# Substitutions in an antibody Fv directed at an ATP-binding protein

## The starting design

The starting design is an antibody Fv that sits across helices, strands and loops of its target, an ATP-binding protein or one domain of it. All structures and changes in binding described here come from computation rather than measurement.

Target sequence: MEHTPAVVRDGRETRERTAPDPPPPLVLNYPAGDVVVISGLPGSGKSTLIRRAVPDGVGRIDSQTVRDRWDAGVAGRLLPYAAYRPLVRVAHYLGLLRALRTGRSLVVHDCGVLPWVRGWIAWSVRRGGRGMHLVVLDVPPGTALDGQAARGRTVSRYAFARHRRAVGRLLAAAADGRTRFPVTVLDRGAADRVRAVRFE

Starting Fv: VH: QVQLVQSGAEVKKPGSSVKVSCKASGYTITKRALSWVRQAPGQGLEYLGYIQPNIGYTNYNDKFKGRVTITADKSTSTAYMELSSLRSEDTAVYYCARNNINSIRNPFAVWGQGTMVTVSS VL: DVVMTQSPLSLPVTLGQPASISCRSSQSLEYSDGLNYLYWFQQRPGQSPRRLIYKASKRDSGVPDRFSGSGSGTDFTLKISRVEAEDVGVYYCMQSYQSPLTFGQGTKLEIK

A model of the two together, with the target as the first chain:
Amino acid sequence: MEHTPAVVRDGRETRERTAPDPPPPLVLNYPAGDVVVISGLPGSGKSTLIRRAVPDGVGRIDSQTVRDRWDAGVAGRLLPYAAYRPLVRVAHYLGLLRALRTGRSLVVHDCGVLPWVRGWIAWSVRRGGRGMHLVVLDVPPGTALDGQAARGRTVSRYAFARHRRAVGRLLAAAADGRTRFPVTVLDRGAADRVRAVRFE
Amino acid sequence: QVQLVQSGAEVKKPGSSVKVSCKASGYTITKRALSWVRQAPGQGLEYLGYIQPNIGYTNYNDKFKGRVTITADKSTSTAYMELSSLRSEDTAVYYCARNNINSIRNPFAVWGQGTMVTVSS
Amino acid sequence: DVVMTQSPLSLPVTLGQPASISCRSSQSLEYSDGLNYLYWFQQRPGQSPRRLIYKASKRDSGVPDRFSGSGSGTDFTLKISRVEAEDVGVYYCMQSYQSPLTFGQGTKLEIK
């Protein structure tokens, strides 16, 4: 992998000040047709980043979108979610497969706990001469827990702890050069500064 | 093998600026964060900030109140640290150091040789 | 900011004897992966710092096995099992749990 995202910012000379200047916005650039997977803890701001920064022409893959469609349809009006959950999963993975086959630029919302999915995406895009990129939101556990509290308690402390450890292992793998794809790590400050994800 | 080679010693007047370079070799500069640390004579180590060269994100120690600017030039594999509005207490050896990831989580694995900056009237 | 406090600040040691340096942080350094983001550096006279230990207990490549790190949470220790002449210098602990990265004051190790 020889391509990294580029960021444009103003390089003007700074002078001494009593208050800090606002930081410049970040733009993440990727080749047209590549796939970006965004990972991080539940409540880390993944969805907010995607809504704010990903343009409308880029495909977005999120299992919650599929669930929302089924919840609003006939099945959701007649059945509890547990009765149609396997169909939501099948629909999600078929949608992901279909999106990958189009060759269009994609952003995939991922919680970072399923390494085989990332491997599958990487293998699929490589077959098409495309690249895969991983963006990891590295925020303190307290910040992610605050976002989770707004959702209620069905994402348990056990599930959160499992996601926490999975993200930590992913960051360690990236540090050792053991990932099959390029990794960009964003802390809270960097993530808040991303204004656009572009595919050119 | 990884090396960080810094520019030579500088003598500066108070109120001026200094820009120290750090040429990286033995790895692709965009793959790892690069940090700056200083050490006043006879004193301990003090963190200035870092850059993620792949995205240009910088994070600075608030102690320097916007006086520090860190940049990187991918084409020459060289990073720079500029400290403005110099004071006599800014006299120190300035080090660049490479992290082992593009973040602060595995810091300062490889160090440059240091650049002495002397601020005197 | 996370405050790092080392003790002792000066450590005279007889050649061949063990040495122990303590580092305390103002808050826990245990991160989401269960590891402690605490590091130990050695600075020999006239040289750049060199990392010895990363993530509290892991030795960097090329560091002699007489150096070991231990501890968790807020209390950490660097141990040298048999001090040698080349171990003279200043030792720093440092945290990367959160920005800004902060160092302890340093412990100057000298041979008696």
């Amino acid at each position: 992998m020889e391509h990294t995202p580029a960021v444009v910012r103003d390089g003007r000379e700074t002078r001494e000040r009593t208050a800090p200047d606002p930081p410049p916005p970040l733009v993440l650039n990727y080749p047209a047709g590549d796939v970006v997977v965004i990972s991080g803890l539940p409540g880390s701001g993944k969805s907010t980043l995607i809504r704010r920064a990903v343009p409308d022409g880029v495909g977005r893959i999120d299992s919650q979108t599929v669930r929302d469609r089924w919840d609003a349809g006939v099945a959701g009006r007649l059945l509890p979610y547990a009765a149609y959950r396997p169909l939501v999963r099948v629909a999600h993975y078929l949608g992901l497969l279909r999106a990958l086959r189009t060759g269009r630029s994609l952003v995939v919302h991922d919680c970072g706990v399923l390494p085989w999915v990332r491997g599958w995406i990487a293998w699929s895009v490589r077959r098409g001469g495309r690249g895969m990129h991983l963006v990891v939101l590295d925020v303190p556990p307290g910040t992610a827990l605050d976002g989770q509290a707004a959702r209620g308690r069905t994402v348990s402390r056990y599930a959160f702890a499992r996601h926490r450890r999975a993200v930590g292992r992913l960051l360690a793998a990236a540090a050792d050069g053991r990932t099959r794809f390029p990794v960009t790590v964003l802390d809270r400050g960097a993530a808040d500064r991303v204004r656009a994800v572009r595919f050119e | 093998q990884v090396q960080l080679v810094q520019s030579g010693a500088e003598v500066k007047k108070p109120g001026s600026s200094v820009k120290v370079s750090c040429k990286a070799s033995g790895y692709t500069i965009t793959k790892r964060a690069l940090s700056w640390v200083r050490q006043a004579p006879g004193q301990g180590l003090e963190y200035l900030g870092y850059i993620q060269p792949n995205i240009g994100y910088t994070n600075y120690n608030d102690k320097f109140k916007g006086r520090v600017t860190i940049t990187a030039d991918k084409s020459t594999s060289t990073a720079y640290m500029e400290l403005s509005s110099l004071r006599s207490e800014d006299t120190a050896v300035y080090y660049c150091a490479r992290n082992n990831i593009n973040s602060i989580r595995n810091p300062f694995a490889v160090w440059g040789q240091g650049t002495m900056v002397t601020v005197s009237s | 900011d996370v405050v790092m406090t080392q003790s002792p600040l000066s450590l005279p040691v007889t050649l061949g004897q063990p040495a122990s340096i303590s580092c305390r942080s103002s808050q826990s350094l245990e991160y989401s992966d269960g590891l402690n983001y605490l590091y130990w550096f050695q600075q020999r006279p006239g040289q750049s710092p060199r990392r010895l230990i990363y993530k509290a207990s892991k030795r960097d490549s090329g560091v002699p096995d007489r150096f070991s790190g231990s501890g968790s949470g807020t209390d950490f220790t660097l141990k040298i099992s048999r001090v040698e002449a080349e171990d003279v210098g200043v030792y720093y602990c440092m945290q990367s749990y959160q920005s800004p990265l902060t160092f302890g004051q340093g412990t100057k190790l000298e041979i008696k």

Numbering runs sequentially along each chain and follows no antibody scheme. Binder residues are marked HC (heavy chain) or LC (light chain), and unmarked residues belong to the target.

In CDR-H2, HC Tyr57 lies against Leu26, Asp187, Gly189, Ala190 and Arg193 and hydrogen-bonds to Asp187. Nearby, HC Ile55 rests on Val7, Leu28 and Thr184, and HC Gln52 hydrogen-bonds to the backbone of Val185. HC Arg32 of CDR-H1 does the same with Ala175.

In CDR-H3, HC Ile101 covers the helical residues Leu171, Ala174 and Ala175, HC Ser103 meets Val185, and HC Arg105 forms a salt bridge with Asp138.

In CDR-L1, LC Tyr31 hydrogen-bonds to Asp138 and the Val139 backbone, the backbone of LC Ser32 bonds to Arg164, and LC Asp33 sits against Gly168.

Each trial ranks a variant against the template, meaning the best design up to that point.

## The heavy-chain loops CDR-H2 and CDR-H3

When HC T58H + I101F is modeled in trial 1, the complex is destabilized. HC His58 gives up the threonine's faint contact with Arg193. HC Phe101 keeps Ala174 and Ala175 but trades Leu171 for Val185, and in the shifted pose HC Asn102 gains a hydrogen bond to the Val183 backbone. The ring may fit this helical patch less well than isoleucine, although either substitution could be responsible.

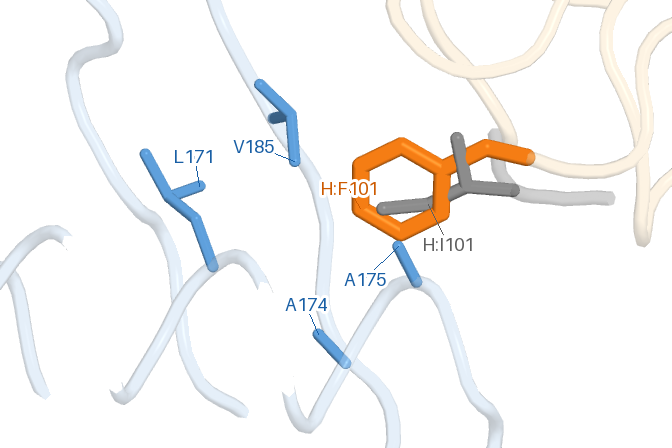
HC I101F is shown with target Leu171, Ala174, Ala175 and Val185, with the old side chain in gray, the new one in orange and target residues in blue. Dashes in these pictures mark polar contacts in a single prediction; only those that persist from model to model count as bonds in the text.

In trial 2, predicted binding after HC T58I is about the same. The pose moves, but isoleucine grazes Arg193 just as threonine does. Both side chains are β-branched, and the exchange suggests that the hydroxyl contributes little. The template is unchanged.

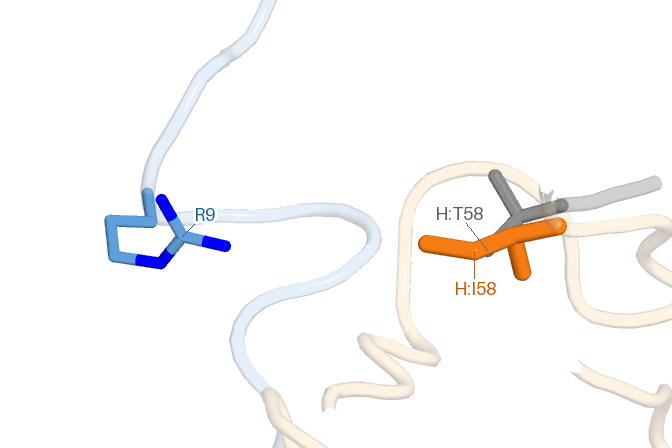
HC T58I is shown with target Arg9.

Trial 3 modifies the binder through HC Y57L, and its predicted affinity falls sharply. Tyrosine spans the surface from Leu26 to Arg193 and bonds to Asp187, whereas the leucine variant cannot be placed on the target with confidence. Leucine is hydrophobic but has neither a flat ring nor a polar group, so hydrophobicity alone appears insufficient here.

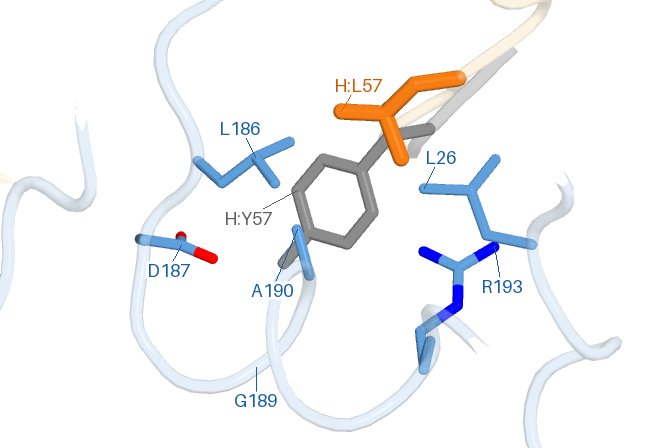
HC Y57L is shown with target Leu26, Leu186, Asp187, Gly189, Ala190 and Arg193.

In trial 4, the computed consequence of HC Y57V + I101Y is greatly weakened binding. No reliable pose emerges, so the new contacts are unknown. Valine removes the ring and hydroxyl next to Asp187, while tyrosine adds bulk where HC Ile101 meets the helix. Trial 3 suggests that the first change could suffice, but the pair does not separate them.

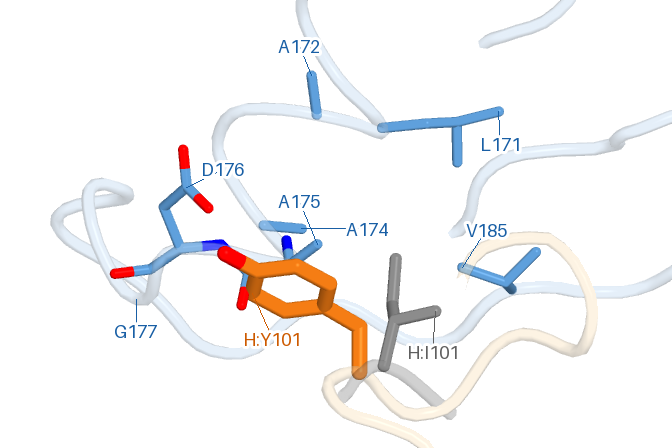
HC I101Y, with the variant laid onto the earlier pose, is shown with target Leu171, Ala172, Ala174, Ala175, Asp176, Gly177 and Val185.

Trial 5, the CDR-H2 substitution HC G56D, strengthens predicted binding. Glycine lightly touches Val7 and Arg9, and after a shift in pose the aspartate only brushes Leu26. These marginal contacts do not explain the gain, though replacing a flexible glycine may restrain the loop beside HC Tyr57. This variant becomes the template.

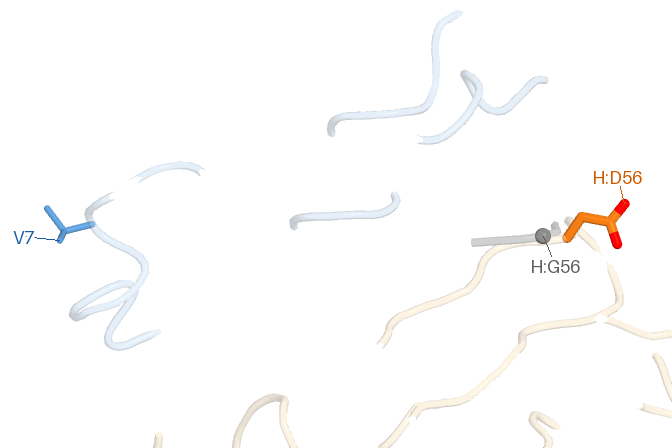
HC G56D is shown with target Val7.

## The rim of the interface

LC Q98E, placed in the template in trial 6, leaves predicted binding about where it was. Neither glutamine nor glutamate makes a lasting target contact from this CDR-L3 position, so the added charge appears to have no partner. The substitution is not retained.

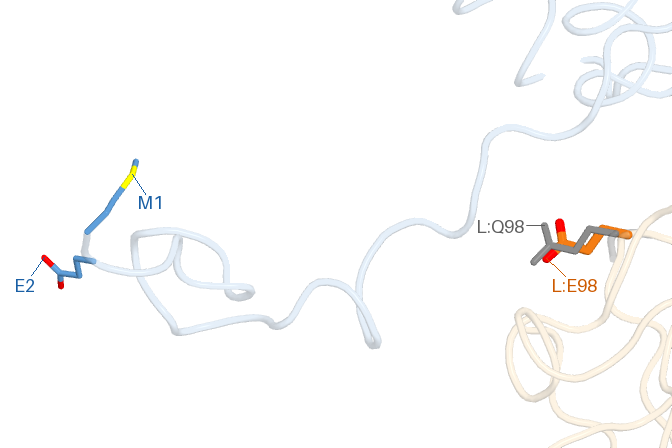
LC Q98E is shown with target Met1 and Glu2.

When LC K55A is modeled in trial 7, the complex is destabilized. The CDR-L2 lysine just reaches Ala172, alanine holds no contact, and the pose shifts. So slight a contact is an incomplete explanation. The positive charge may also matter, since the same stretch of target helix carries Asp176.

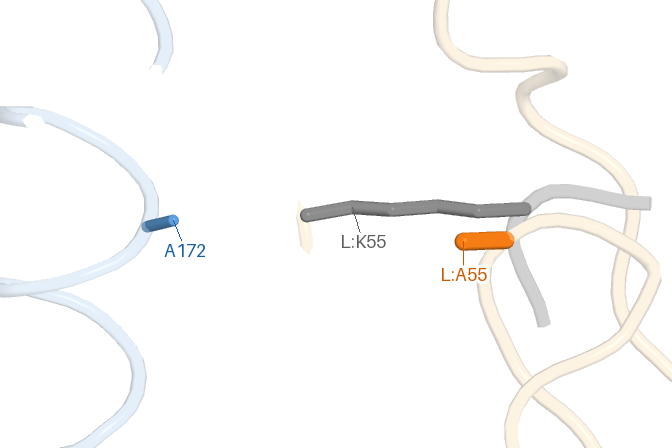
LC K55A is shown with target Ala172.

In trial 8, binding after LC E30Q is predicted to be weaker. This CDR-L1 substitution removes a negative charge with little change in shape. Neither side chain engages the target steadily, so the contacts leave the loss unexplained. The template keeps its glutamate.

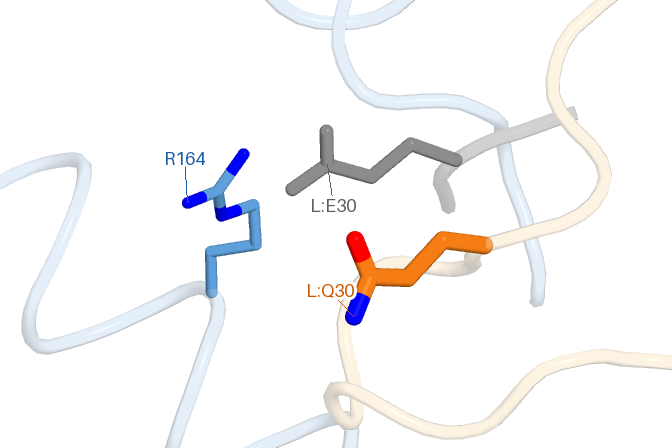
LC E30Q is shown with target Arg164.

Trial 9 alters the binder through HC I29F + T58A, and its computed affinity rises. HC position 29, in CDR-H1, has no persistent target contact as either isoleucine or phenylalanine, and HC Ala58 skims Arg193 as threonine does. An indirect effect on loop packing is possible, but neither substitution can be credited alone. Both are carried forward.

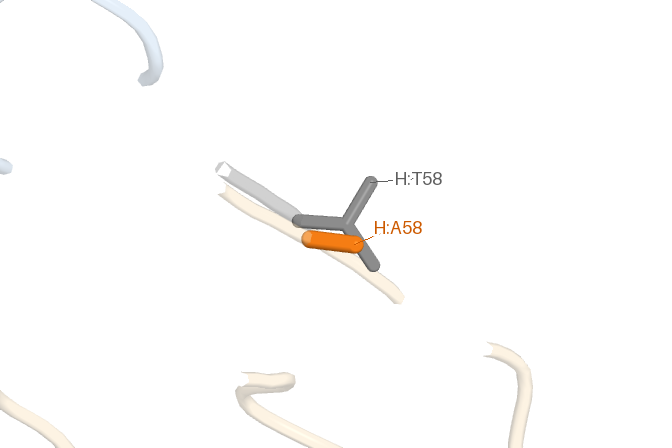
HC T58A is shown with no target residue close enough to draw.

## CDR-L1 and the heavy-chain contacts

In trial 10, the predicted consequence of HC I101M + LC Y31R is weakened binding. HC Ile101 rests only on Ala175 in this template, and methionine reaches Leu171 as well. LC Arg31 loses the tyrosine's hydrogen bond to Asp138 and merely grazes Pro140. The pose shifts, bringing HC Arg105 against Asp138 and Leu171. Losing the tyrosine may outweigh the added packing, although neither substitution is tested alone.

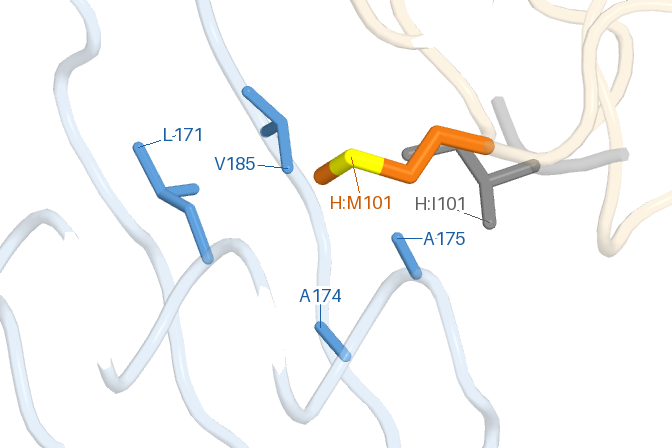
HC I101M is shown with target Leu171, Ala174, Ala175 and Val185.

HC Y57D + LC S32P, placed in the template in trial 11, shifts predicted binding very unfavorably. HC Asp57 keeps Leu26 and forms a salt bridge with Arg193 in an altered pose. However, it loses the tyrosine's packing on Asp187, Gly189 and Ala190, along with hydrogen bonds to Asp187 and the Ala190 backbone. LC Pro32 settles against Pro141 and Arg164, which serine only brushes in this template. A short, acidic side chain probably suits the surface around Asp187 poorly, though the proline may share responsibility.

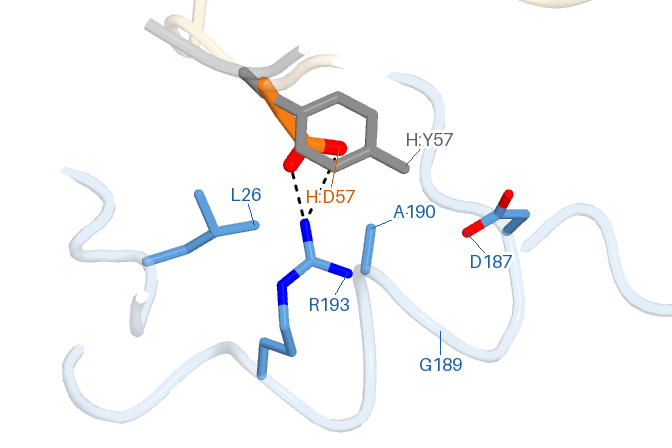
HC Y57D is shown with target Leu26, Asp187, Gly189, Ala190 and Arg193.

When LC D33P is modeled in trial 12, the complex is stabilized. Aspartate lies against Gly168 and Ala172, whereas proline rests on Arg165, earlier in the helical stretch. The backbones of LC Glu30 and LC Tyr31 gain hydrogen bonds to Arg164, and LC Tyr31 packs against that arginine while releasing its bond to Asp138. Proline restricts backbone rotation and may hold CDR-L1 in a shape that presents its carbonyl groups to Arg164. This variant becomes the template.

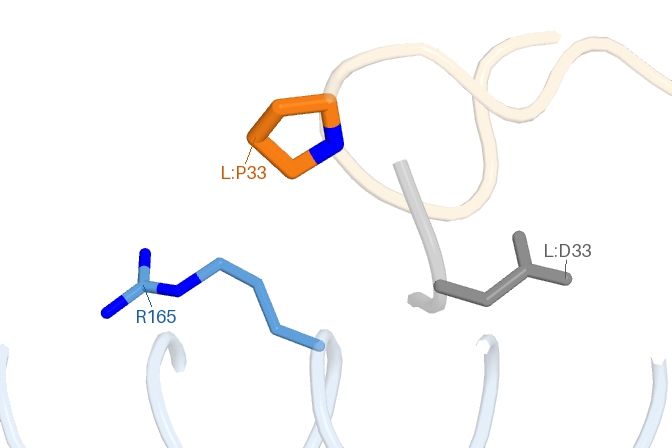
LC D33P, with the old binder laid onto the new pose, is shown with target Arg165.

## The surfaces around target Asp187 and Ala175

In trial 13, predicted binding after HC Y57F + N59D is weaker. HC Phe57 preserves the tyrosine's packing but cannot hydrogen-bond to Asp187 or the Ala190 backbone. HC Asn59 also bonds to Asp187, and aspartate replaces that bond with a like charge at close range. Both changes plausibly cost binding by leaving Asp187 with poorer partners, but their shares are unresolved.

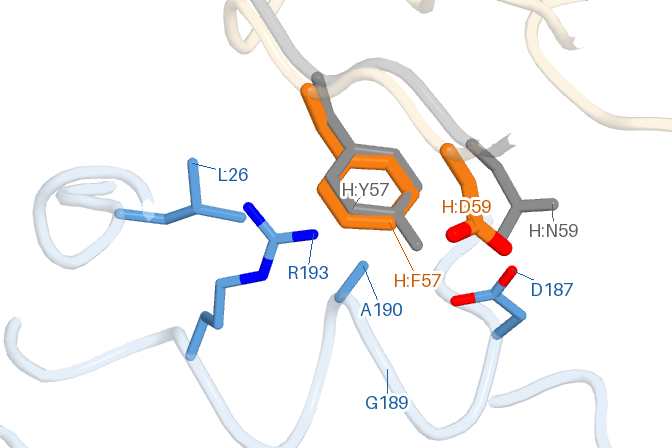
HC Y57F + N59D is shown with target Leu26, Asp187, Gly189, Ala190 and Arg193.

Trial 14 modifies the binder through HC D56V, and its expected affinity holds roughly steady. Valine touches Leu26 as lightly as aspartate does. This argues against charge as the source of the gain in trial 5. The template keeps HC Asp56.

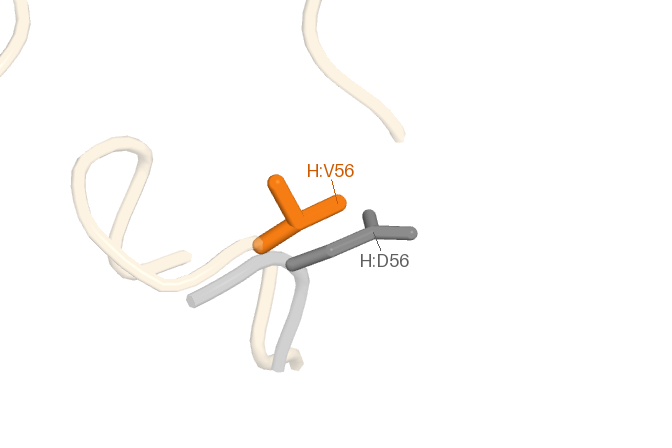
HC D56V is shown with no target residue near enough to draw.

In trial 15, the computed consequence of HC Y57H is essentially preserved binding. Histidine no longer packs against Leu26, Asp187 or Arg193, but it stays on Gly189 and Ala190. It also keeps the hydrogen bonds to Asp187 and the Ala190 backbone and adds another to Arg193. Together with the earlier variants, this suggests that the site prefers a ring able to donate a hydrogen bond. Tyrosine remains in the template.

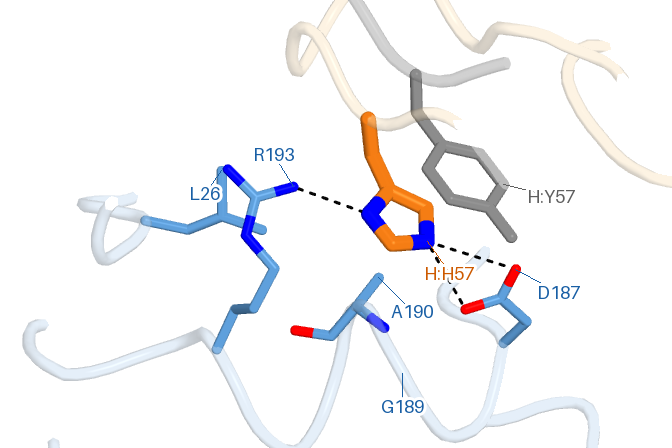
HC Y57H is shown with target Leu26, Asp187, Gly189, Ala190 and Arg193.

Trial 16, the CDR-H3 and CDR-L1 pair HC I101S + LC L35I, leaves predicted binding much as it is. HC Ser101 retains Ala175 but loses Ala174. LC Leu35 sits on Gly168, whereas isoleucine only skims Gly168, Arg169 and Ala172. Elsewhere, LC Tyr97 leaves Pro141, and HC Asn106 gains a hydrogen bond to the Ala175 backbone, which may offset the lost packing. The pair is not carried forward.

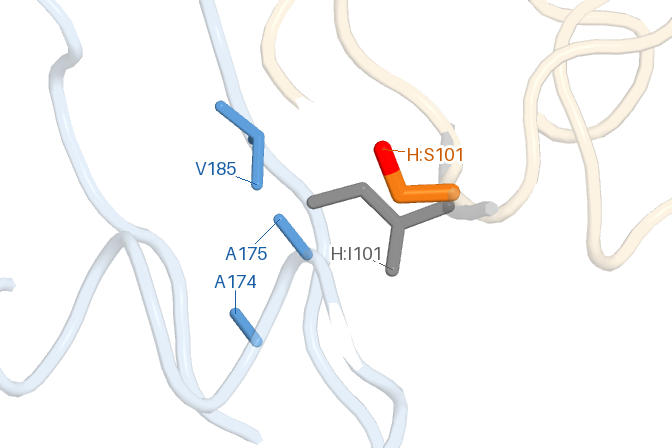
HC I101S is shown with target Ala174, Ala175 and Val185.

HC D56L, placed in the template in trial 17, leaves predicted binding about where it was. Leucine lacks even the aspartate's faint contact with Leu26 and is not adopted. Because aspartate, valine and leucine rank alike, the benefit at this position may lie simply in replacing glycine.

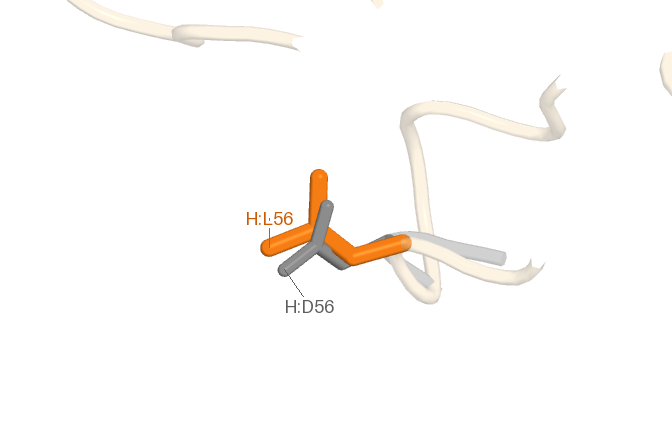
HC D56L is shown with no target residue within drawing distance.

## The whole interface

The best design of the series is the trial 12 variant, which carries HC I29F + G56D + T58A and LC D33P. Its predicted binding is far better than that of the starting design, and its interface is modeled with confidence.

Final Fv: VH: QVQLVQSGAEVKKPGSSVKVSCKASGYTFTKRALSWVRQAPGQGLEYLGYIQPNIDYANYNDKFKGRVTITADKSTSTAYMELSSLRSEDTAVYYCARNNINSIRNPFAVWGQGTMVTVSS VL: DVVMTQSPLSLPVTLGQPASISCRSSQSLEYSPGLNYLYWFQQRPGQSPRRLIYKASKRDSGVPDRFSGSGSGTDFTLKISRVEAEDVGVYYCMQSYQSPLTFGQGTKLEIK

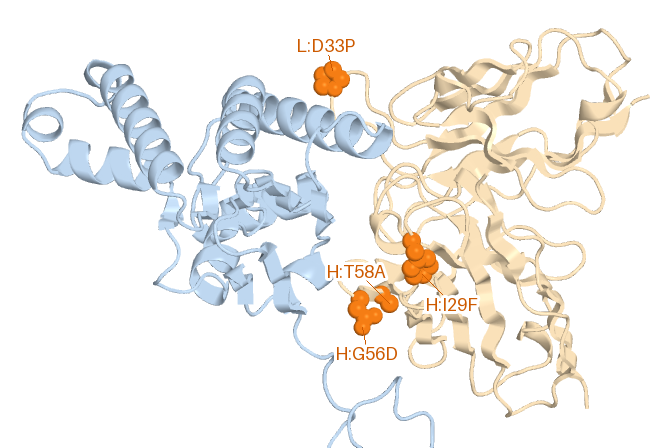
The final complex is shown with the target in pale blue, the binder in pale orange and the side chains that differ from the start as orange spheres.

Above all, the predictions favor a hydrogen-bonding ring at HC position 57, either tyrosine or histidine, laid over Gly189 and Ala190 and bonded to Asp187. HC Tyr50 and HC Asn59 also bond to Asp187 in the final model, while HC Gln52 holds the Val185 backbone. Leucine at HC position 57 is strongly disfavored, as are the pairs containing valine or aspartate there. The pair that removes the tyrosine hydroxyl and puts an acid at HC position 59 also ranks lower.

On the light-chain side, the predictions favor LC Pro33 against Arg165, with the CDR-L1 backbone bonded to Arg164 and LC Tyr31 spread over Pro141, Arg164, Val167 and Gly168. Basic side chains meet the target's acids, HC Arg105 pairing with Asp138 and LC Lys55 with Asp176. Truncating that lysine or neutralizing LC Glu30 weakens computed binding.

HC Ile101 covers Ala174 and Ala175. The pair containing serine there is tolerated, whereas those with phenylalanine, tyrosine or methionine rank lower, although no trial isolates this position. At the rim, the predictions favor a residue other than glycine at HC position 56, and HC Phe29 together with HC Ala58, none of which makes a substantial contact with the target.